An antibody Fv against the HARE-type domain of RNA polymerase subunit delta

The starting design was an antibody Fv set against the HTH HARE-type domain of the probable DNA-directed RNA polymerase subunit delta from Limosilactobacillus reuteri subsp. reuteri. Its heavy chain lay mainly along a helical surface, and its light chain covered a neighboring strand and loop. All structures and binding outcomes here were computed, not measured.

The starting design: VH: QVQLVQSGAEVKKPGASVKVSCKGSGYTNLYYITHWVRQAPGQRLEWIGEILEANGNTKYNQKFKGRVTLTVDISASTAYMELSSLRSEDTAVYYCARTDILAPYDTGIKIWGQGTLVTVSS VL: DVVMTQSPLSLPVTPGEPASISCRSSQSLLNSNGNTSLNWYLQKPGQSPQLLIYGVSNRASGVPDRFSGSGSGTDFTLKISRVEAEDVGVYYCMQEFNNQYTFGQGTKVEIK

The target: LSMIEVAHAILAHHGKAMAFVDLTNEVQQYLGKSDEEIRERLAQFYTDLNVDGSFISLGDNTWGLRAW

Predicted complex (target, then binder):
Amino acid sequence: LSMIEVAHAILAHHGKAMAFVDLTNEVQQYLGKSDEEIRERLAQFYTDLNVDGSFISLGDNTWGLRAW
Amino acid sequence: QVQLVQSGAEVKKPGASVKVSCKGSGYTNLYYITHWVRQAPGQRLEWIGEILEANGNTKYNQKFKGRVTLTVDISASTAYMELSSLRSEDTAVYYCARTDILAPYDTGIKIWGQGTLVTVSS
Amino acid sequence: DVVMTQSPLSLPVTPGEPASISCRSSQSLLNSNGNTSLNWYLQKPGQSPQLLIYGVSNRASGVPDRFSGSGSGTDFTLKISRVEAEDVGVYYCMQEFNNQYTFGQGTKVEIK
């Protein structure tokens, strides 16, 4: 599973918005990745959140699902 | 200590373009977003757009209708804003500013450049 | 687009007195289940904007206790409990939603 697919599932399960840092941490735990592996992918993950129509920025780097 | 230093004031004629630079000093961090904000005389602050320095991904205020281009030169630690087809109403102080995508709730725009006055007059 | 409206636009104050600035949004800035991205900035004369308050009520690092923010929904307030001479300048509220940033008109605080 990609980071963006895992992020979608996490937000759907929580039912409420999450800060980017918290969302990233939960995605990291789910995928079992090291801090270094996550850091290498952070810029693309952030970009993917911004371009994916399923996600919406709620301000202060806090993310939710647009369907809400 | 991170500082943003912008290029100097510009005087331009209508129809010209201007390119403002914003150089970061101190530590390099590829997770910064550089924002551009302007302030016309007596007017409110107006967000222009942002660029993620690590990969050049941009977001723009649609109000500028493709007249603005944001770029970054990572090797020079410098972001650029180019505004084309200048009009007299583009006369403003242009600011660059920075946020860190890894910052927690203290994610407001804390680091600002000194501003660059762009004057558009015939 | 969200429109941010500040009042008053001009606020002459006497040092030592309290001051209060209102900011109203054209639509609700999230309910109680989510975050509200309502920030306050001060632009002192001849300077760049500086962050005072983020997330409605949290003081940014180094901001004195005399500054406080409150509000919810569409109505937000910045209060200065005792204005000091160094507090003069233009105060802006700002919100972020869907990767767009919107500032209020500004409130000019000056010593009378």
């Amino acid at each position: 599973l990609s980071m963006i697919e895992v992020a979608h599932a996490i937000l759907a399960h929580h039912g409420k918005a999450m800060a980017f840092v918290d969302l990233t941490n939960e995605v990291q735990q789910y995928l079992g990745k090291s801090d270094e592996e996550i850091r290498e992918r952070l810029a693309q993950f952030y970009t993917d959140l911004n371009v994916d129509g399923s996600f919406i920025s709620l301000g202060d780097n806090t993310w939710g699902l647009r369907a809400w | 200590q991170v500082q943003l230093v912008q290029s100097g004031a510009e005087v331009k004629k209508p129809g010209a373009s201007v390119k403002v630079s914003c150089k970061g000093s101190g530590y390099t961090n590829l997770y910064y977003i550089t924002h551009w904000v302007r302030q016309a005389p007596g007017q409110r602050l107006e967000w222009i757009g942002e660029i993620l320095e690590a990969n050049g991904n941009t977001k723009y205020n649609q109000k500028f209708k493709g007249r603005v281009t944001l770029t970054v030169d990572i090797s020079a630690s410098t972001a650029y804003m180019e505004l084309s087809s200048l009009r007299s109403e583009d006369t403003a102080v242009y600011y660059c500013a920075r946020t860190d995508i890894l910052a927690p709730y203290d994610t407001g725009i804390k680091i600002w450049g000194q501003g660059t006055l762009v004057t558009v007059s015939s | 687009d969200v429109v941010m409206t500040q009042s008053p636009l001009s606020l002459p104050v006497t040092p030592g007195e309290p001051a209060s600035i209102s900011c109203r949004s054209s639509q609700s800035l999230l309910n109680s289940n989510g975050n509200t991205s309502l920030n306050w900035y001060l632009q002192k004369p001849g300077q760049s904007p500086q962050l005072l308050i983020y997330g409605v009520s949290n003081r940014a690092s180094g901001v004195p206790d005399r500054f406080s923010g409150s509000g919810s929904g569409t109505d937000f307030t910045l209060k200065i409990s005792r204005v000091e001479a160094e507090d003069v300048g233009v105060y802006y509220c700002m919100q972020e939603f869907n990767n767009q940033y919107t500032f209020g008109q500004g409130t000019k605080v000056e010593i009378k």

With each chain numbered sequentially, the heavy-chain loops met the target chiefly between R39 and N50, and the light-chain loops gathered around target I56 to D60. Each trial modified the parent, meaning the best design so far.

The first trial combined P to S at heavy-chain position 104 with N to Y at light-chain position 35. The proline had no steady target contact, and the asparagine only grazed target T62. As modeled, the pair appeared to enhance binding greatly, and both were carried forward. The serine brushed target V21, while the tyrosine lay against target L58, D60 and T62 and hydrogen-bonded to D60. Broader coverage or a freer CDR-H3 backbone might have helped, but neither mutation could be credited alone.

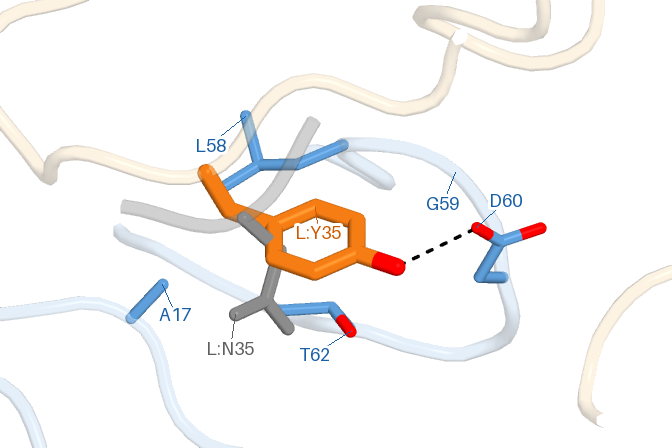
Light-chain N to Y at position 35, with the old side chain gray, the new one orange, and target residues including L58, D60 and T62 blue. In every panel, a dashed line is a polar contact in that particular model; the text goes by what most predictions agree on, which may be fewer bonds.

Next came I to V at heavy-chain position 101, where isoleucine touched target F20 and Y46 and made a backbone hydrogen bond to target N61. This variant looked like a worse binder than the parent in the prediction. Valine kept the same partners, so perhaps, being a carbon smaller, it filled the space beside those rings less snugly.

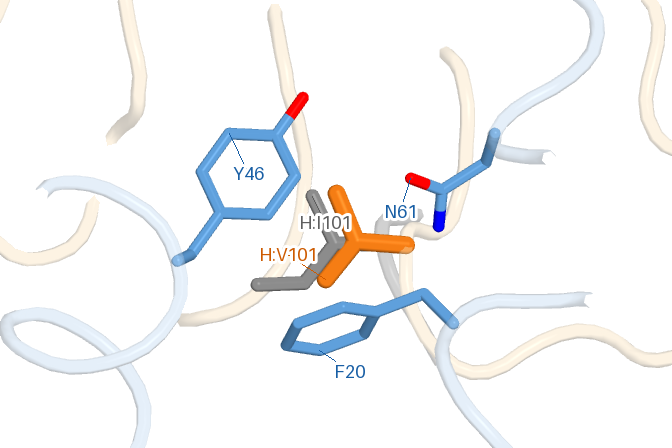
Heavy-chain I to V at position 101, with target F20, Y46 and N61.

The third trial made the same mutation, I to V, at heavy-chain position 33, which rested on target Y46. Here the interface was predicted to bind better, and the variant became the parent. Valine still met Y46, and heavy-chain N57 regained a contact with target T47. The smaller side chain may have let neighboring loops settle against the helix.

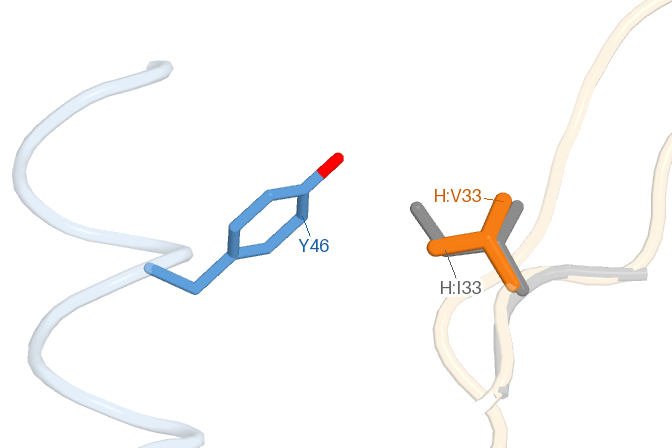
Heavy-chain I to V at position 33, with target Y46.

The fourth trial took N to I at light-chain position 98. The asparagine touched target I56, paired its backbone with target S57 and hydrogen-bonded to target R66. Binding was expected to be weaker than the parent's. Isoleucine preserved the strand contacts but could not bond to R66, suggesting that a polar side chain suited this spot better.

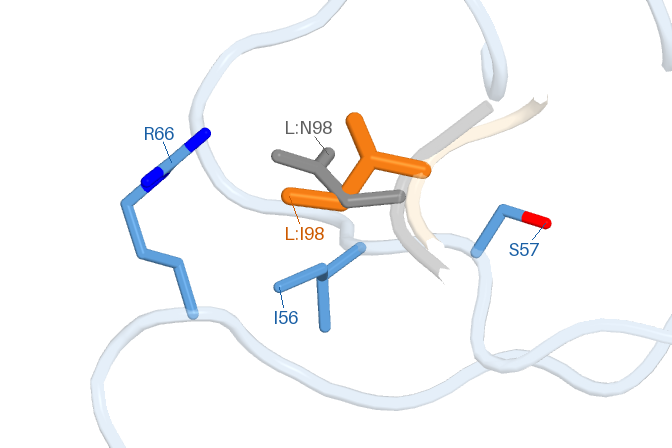
Light-chain N to I at position 98, with target I56, S57 and R66.

Then came L to M at heavy-chain position 52, which sat against target A43 and Y46. The modeled change appeared to leave binding unaffected, and the parent stayed. Methionine covered the same residues, apparently doing the same hydrophobic job.

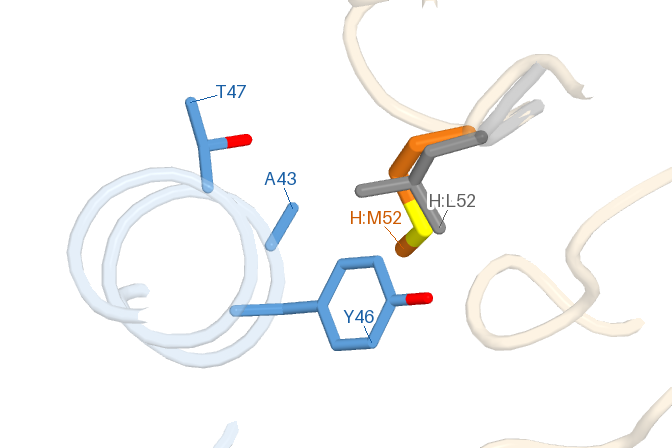
Heavy-chain L to M at position 52, with target A43, Y46 and T47.

The sixth trial was N to F at heavy-chain position 57, in CDR-H2, where asparagine leaned on target T47. Computationally, this looked like a far better binder than the parent, and it was kept. The ring spread over target Y46, T47, N50 and V51, and heavy-chain E50 gained a hydrogen bond to Y46. A broad aromatic face probably buried helical surface that asparagine had left uncovered.

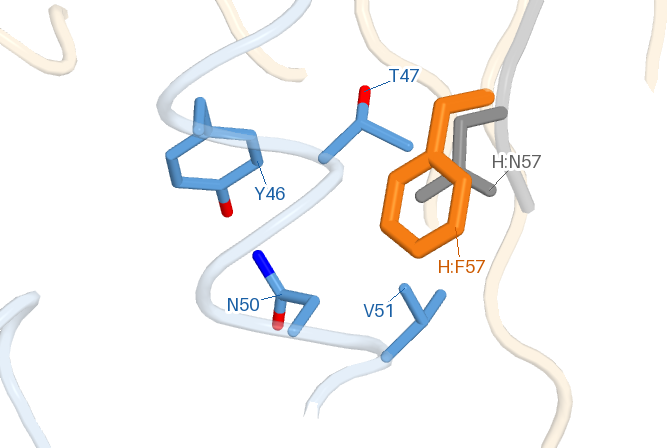
Heavy-chain N to F at position 57, with target Y46, T47, N50 and V51.

The seventh trial changed that ring, F to Q at heavy-chain position 57, together with N to W at light-chain position 33, which touched target G15, A17 and W68. The interface was predicted to bind far worse. Glutamine held only target T47, while tryptophan left G15 and reached target I56, L58, G64 and L65. Lost helix coverage was a plausible cause, though the bulky tryptophan might have contributed.

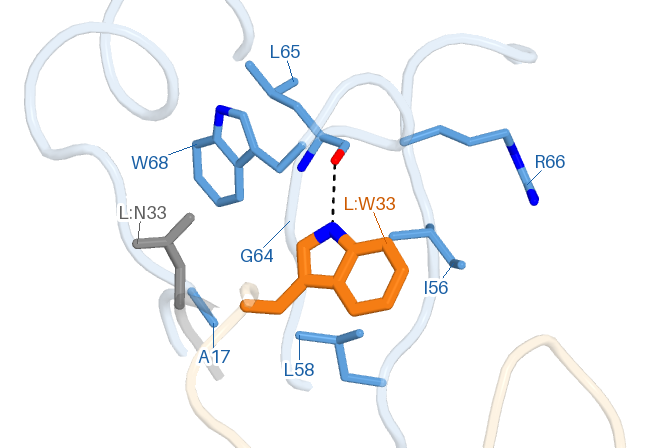
Light-chain N to W at position 33, with target residues including A17, I56, L58 and W68.

The eighth trial tried F to Y at heavy-chain position 57, again replacing the ring that spanned target Y46 to V51. Expected binding was on par with the parent, so phenylalanine stayed. Tyrosine gave up Y46 but covered target T47, N50 and V51, suggesting that an aromatic ring over those residues was enough.

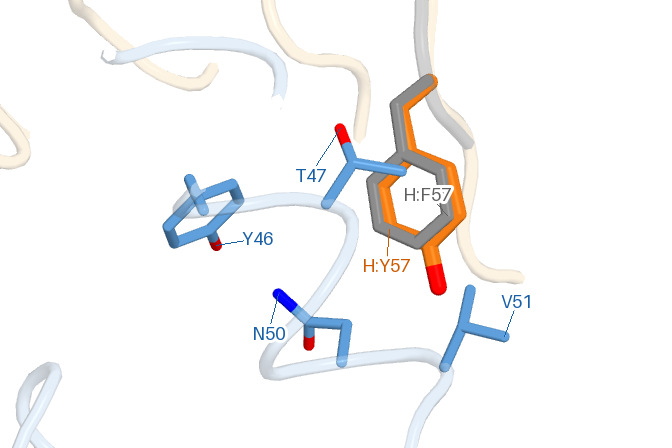
Heavy-chain F to Y at position 57, with target Y46, T47, N50 and V51.

The ninth trial paired T to I at heavy-chain position 107 with Y to F at light-chain position 35. The threonine skimmed target D60, to which the tyrosine hydrogen-bonded. In the model, the pair appeared to impair binding slightly. Phenylalanine kept the ring's packing without that bond, and isoleucine pressed against D60. Greasier surroundings may have suited the carboxylate poorly, but the mutations were not separated.

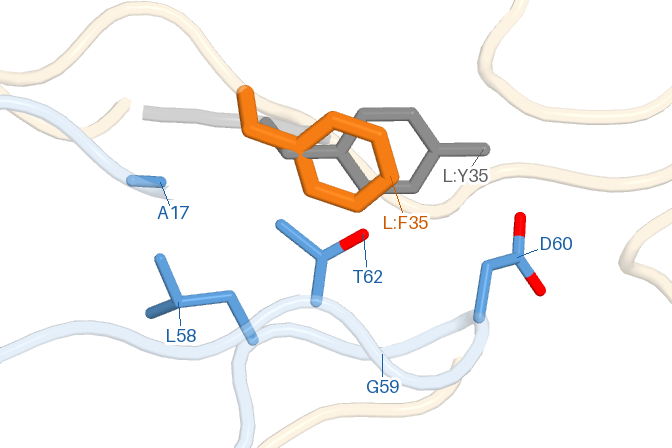
Light-chain Y to F at position 35, with target residues including L58, G59, D60 and T62.

The tenth trial was F to M at light-chain position 97, whose ring lay on target I56 and L58. The modeled variant looked like a worse binder than the parent. Methionine made only glancing contact with target S57 and L58, probably leaving this hydrophobic patch poorly covered.

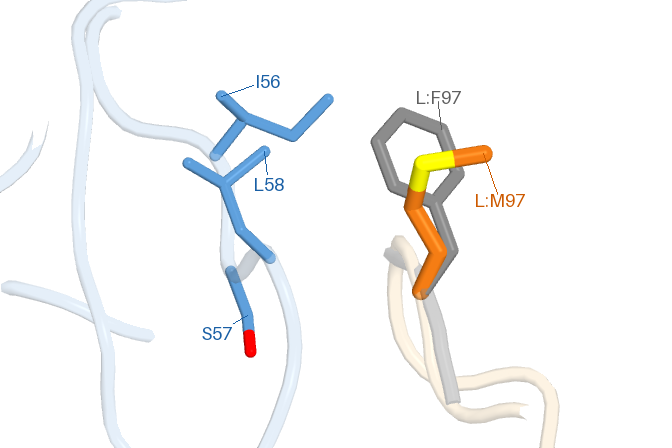
Light-chain F to M at position 97, with target I56, S57 and L58.

The eleventh trial combined Y to D at heavy-chain position 31 with Y to N at light-chain position 35. The former tyrosine touched target L42 and bonded to the backbone of target R39; the latter covered target L58 to D60 and T62. The interface was predicted to bind about the same, and the parent stayed. Aspartate formed a salt bridge with R39, while asparagine touched L58 and T62 and bonded to the L58 backbone. Either the changes offset each other or neither mattered much.

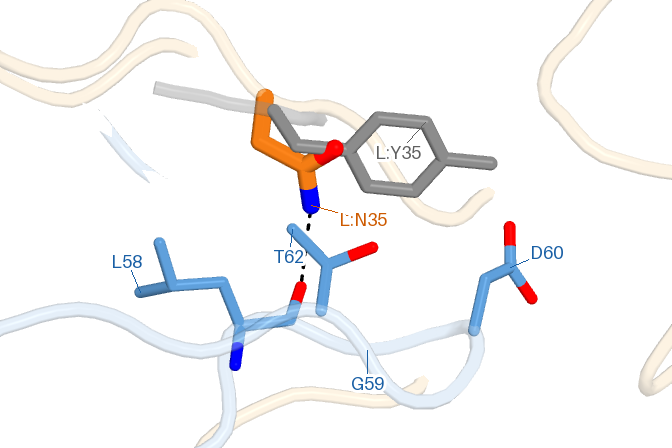
Light-chain Y to N at position 35, with target L58, G59, D60 and T62.

The twelfth trial took N to F at light-chain position 99, which only brushed target N50 and S57. Binding was expected to match the parent's, and the mutation was not kept. The ring settled against both residues and target W63, but heavy-chain E50 lost its bond to target Y46, possibly canceling any gain.

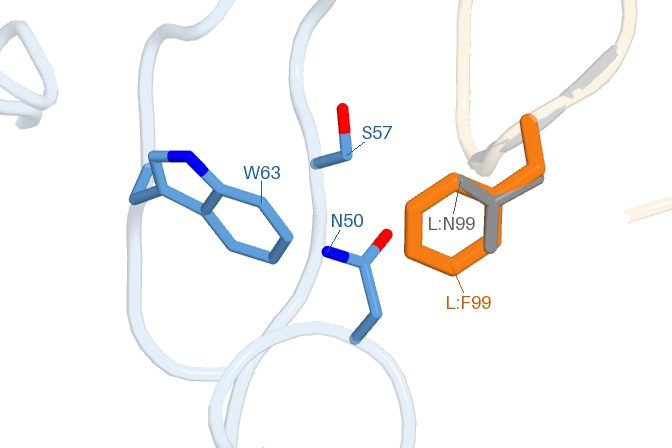
Light-chain N to F at position 99, with target N50, S57 and W63.

The thirteenth trial isolated Y to D at heavy-chain position 31, beside target R39 and L42. Modeled alone, it appeared to leave binding unaffected, and tyrosine stayed. Aspartate formed the R39 salt bridge and still touched L42, seemingly an even exchange. This suggested that removing light-chain Y35 in the eleventh trial had cost little, and that heavy-chain S104 might have mattered in the first.

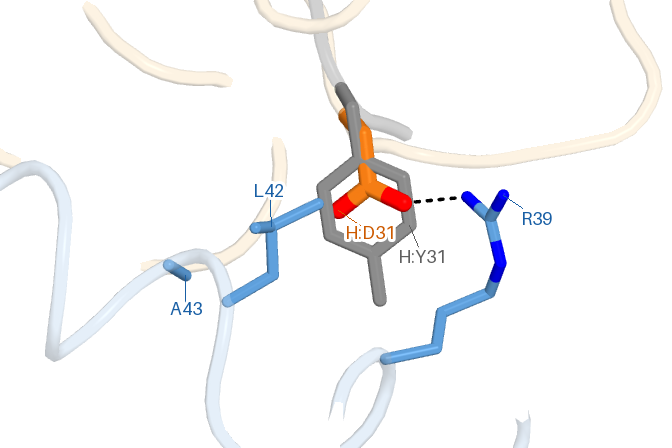
Heavy-chain Y to D at position 31, with target R39, L42 and A43.

The fourteenth trial made two light-chain mutations, N to G at position 33 and E to D at position 96. The asparagine met target G15, A17 and W68, while the glutamate touched target G59 and bonded to the backbone of target D60. The prediction looked neither better nor worse than the parent, which stayed. Glycine retained only the backbone bond to A17, and aspartate kept glutamate's contacts, still placing negative charge near D60. Light-chain N98 also lost its bond to target R66, so that bond alone might not explain the fourth trial.

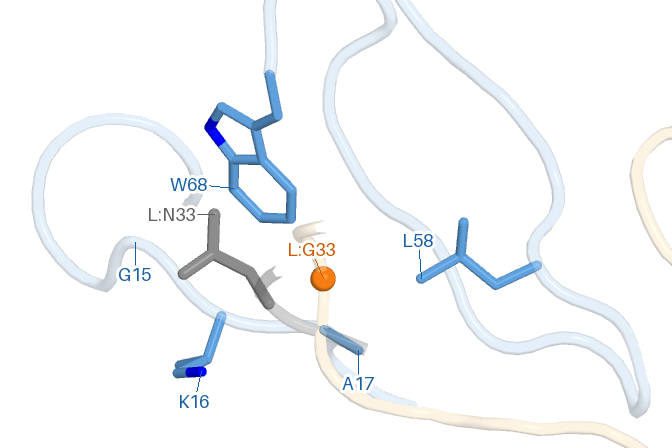
Light-chain N to G at position 33, with target residues including G15, A17 and W68.

The fifteenth trial made two heavy-chain mutations, Y to E at position 31, beside target R39 and L42, and L to Y at position 52, on target A43 and Y46. The interface was computed to bind much as before, and neither was kept. Glutamate traded the old contacts for an R39 salt bridge, and tyrosine took over leucine's partners, suggesting that both positions were tolerant.

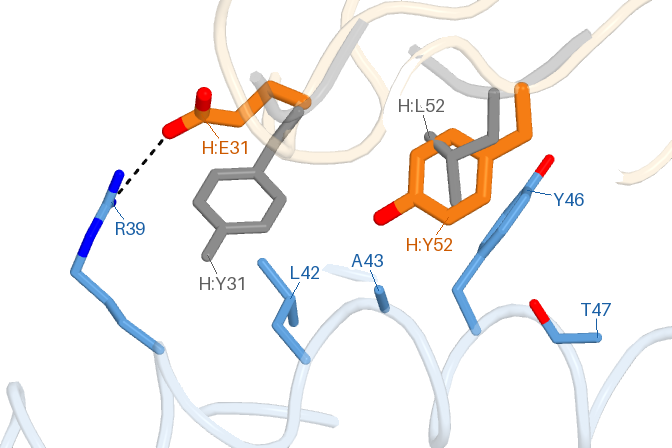
Heavy-chain L to Y at position 52 and Y to E at position 31, with target R39, L42, A43, Y46 and T47.

The best design overall was the one from the sixth trial, carrying heavy-chain V33, F57 and S104 and light-chain Y35. It was predicted to bind far better than the start, with a confidently modeled interface.

Its sequence: VH: QVQLVQSGAEVKKPGASVKVSCKGSGYTNLYYVTHWVRQAPGQRLEWIGEILEANGFTKYNQKFKGRVTLTVDISASTAYMELSSLRSEDTAVYYCARTDILASYDTGIKIWGQGTLVTVSS VL: DVVMTQSPLSLPVTPGEPASISCRSSQSLLNSNGYTSLNWYLQKPGQSPQLLIYGVSNRASGVPDRFSGSGSGTDFTLKISRVEAEDVGVYYCMQEFNNQYTFGQGTKVEIK

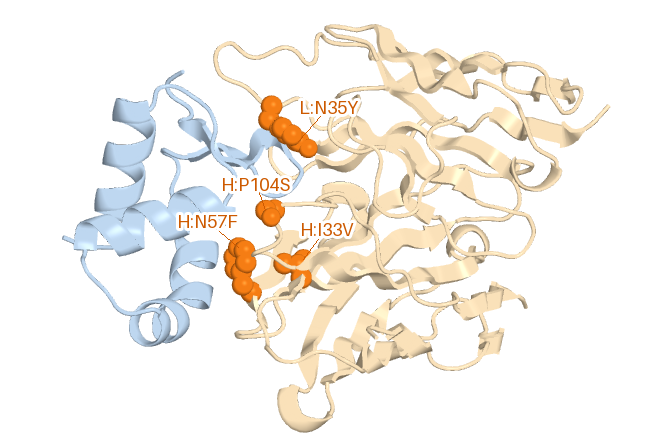
The whole final complex, with the target pale blue, the binder pale orange, and side chains that differ from the start as orange spheres.

So what did this target want? On the helical surface, the predictions favored an aromatic ring at heavy-chain position 57 over target T47, N50 and V51. Around target Y46 they favored closely sized hydrophobic residues, valine at heavy-chain position 33 but isoleucine at 101. Along the strand they favored light-chain F97 on target I56 and L58, with polar N98 next to it. Heavy-chain S104 and light-chain Y35 were favored as a pair, although the tyrosine seemed replaceable, and heavy-chain positions 31 and 52 and light-chain position 99 accepted the alternatives tried. The predictions argued against giving up the rings at heavy-chain 57 or light-chain 97, shortening heavy-chain I101, putting isoleucine at light-chain 98 and, more tentatively, replacing the polar groups around target D60 with hydrophobic ones.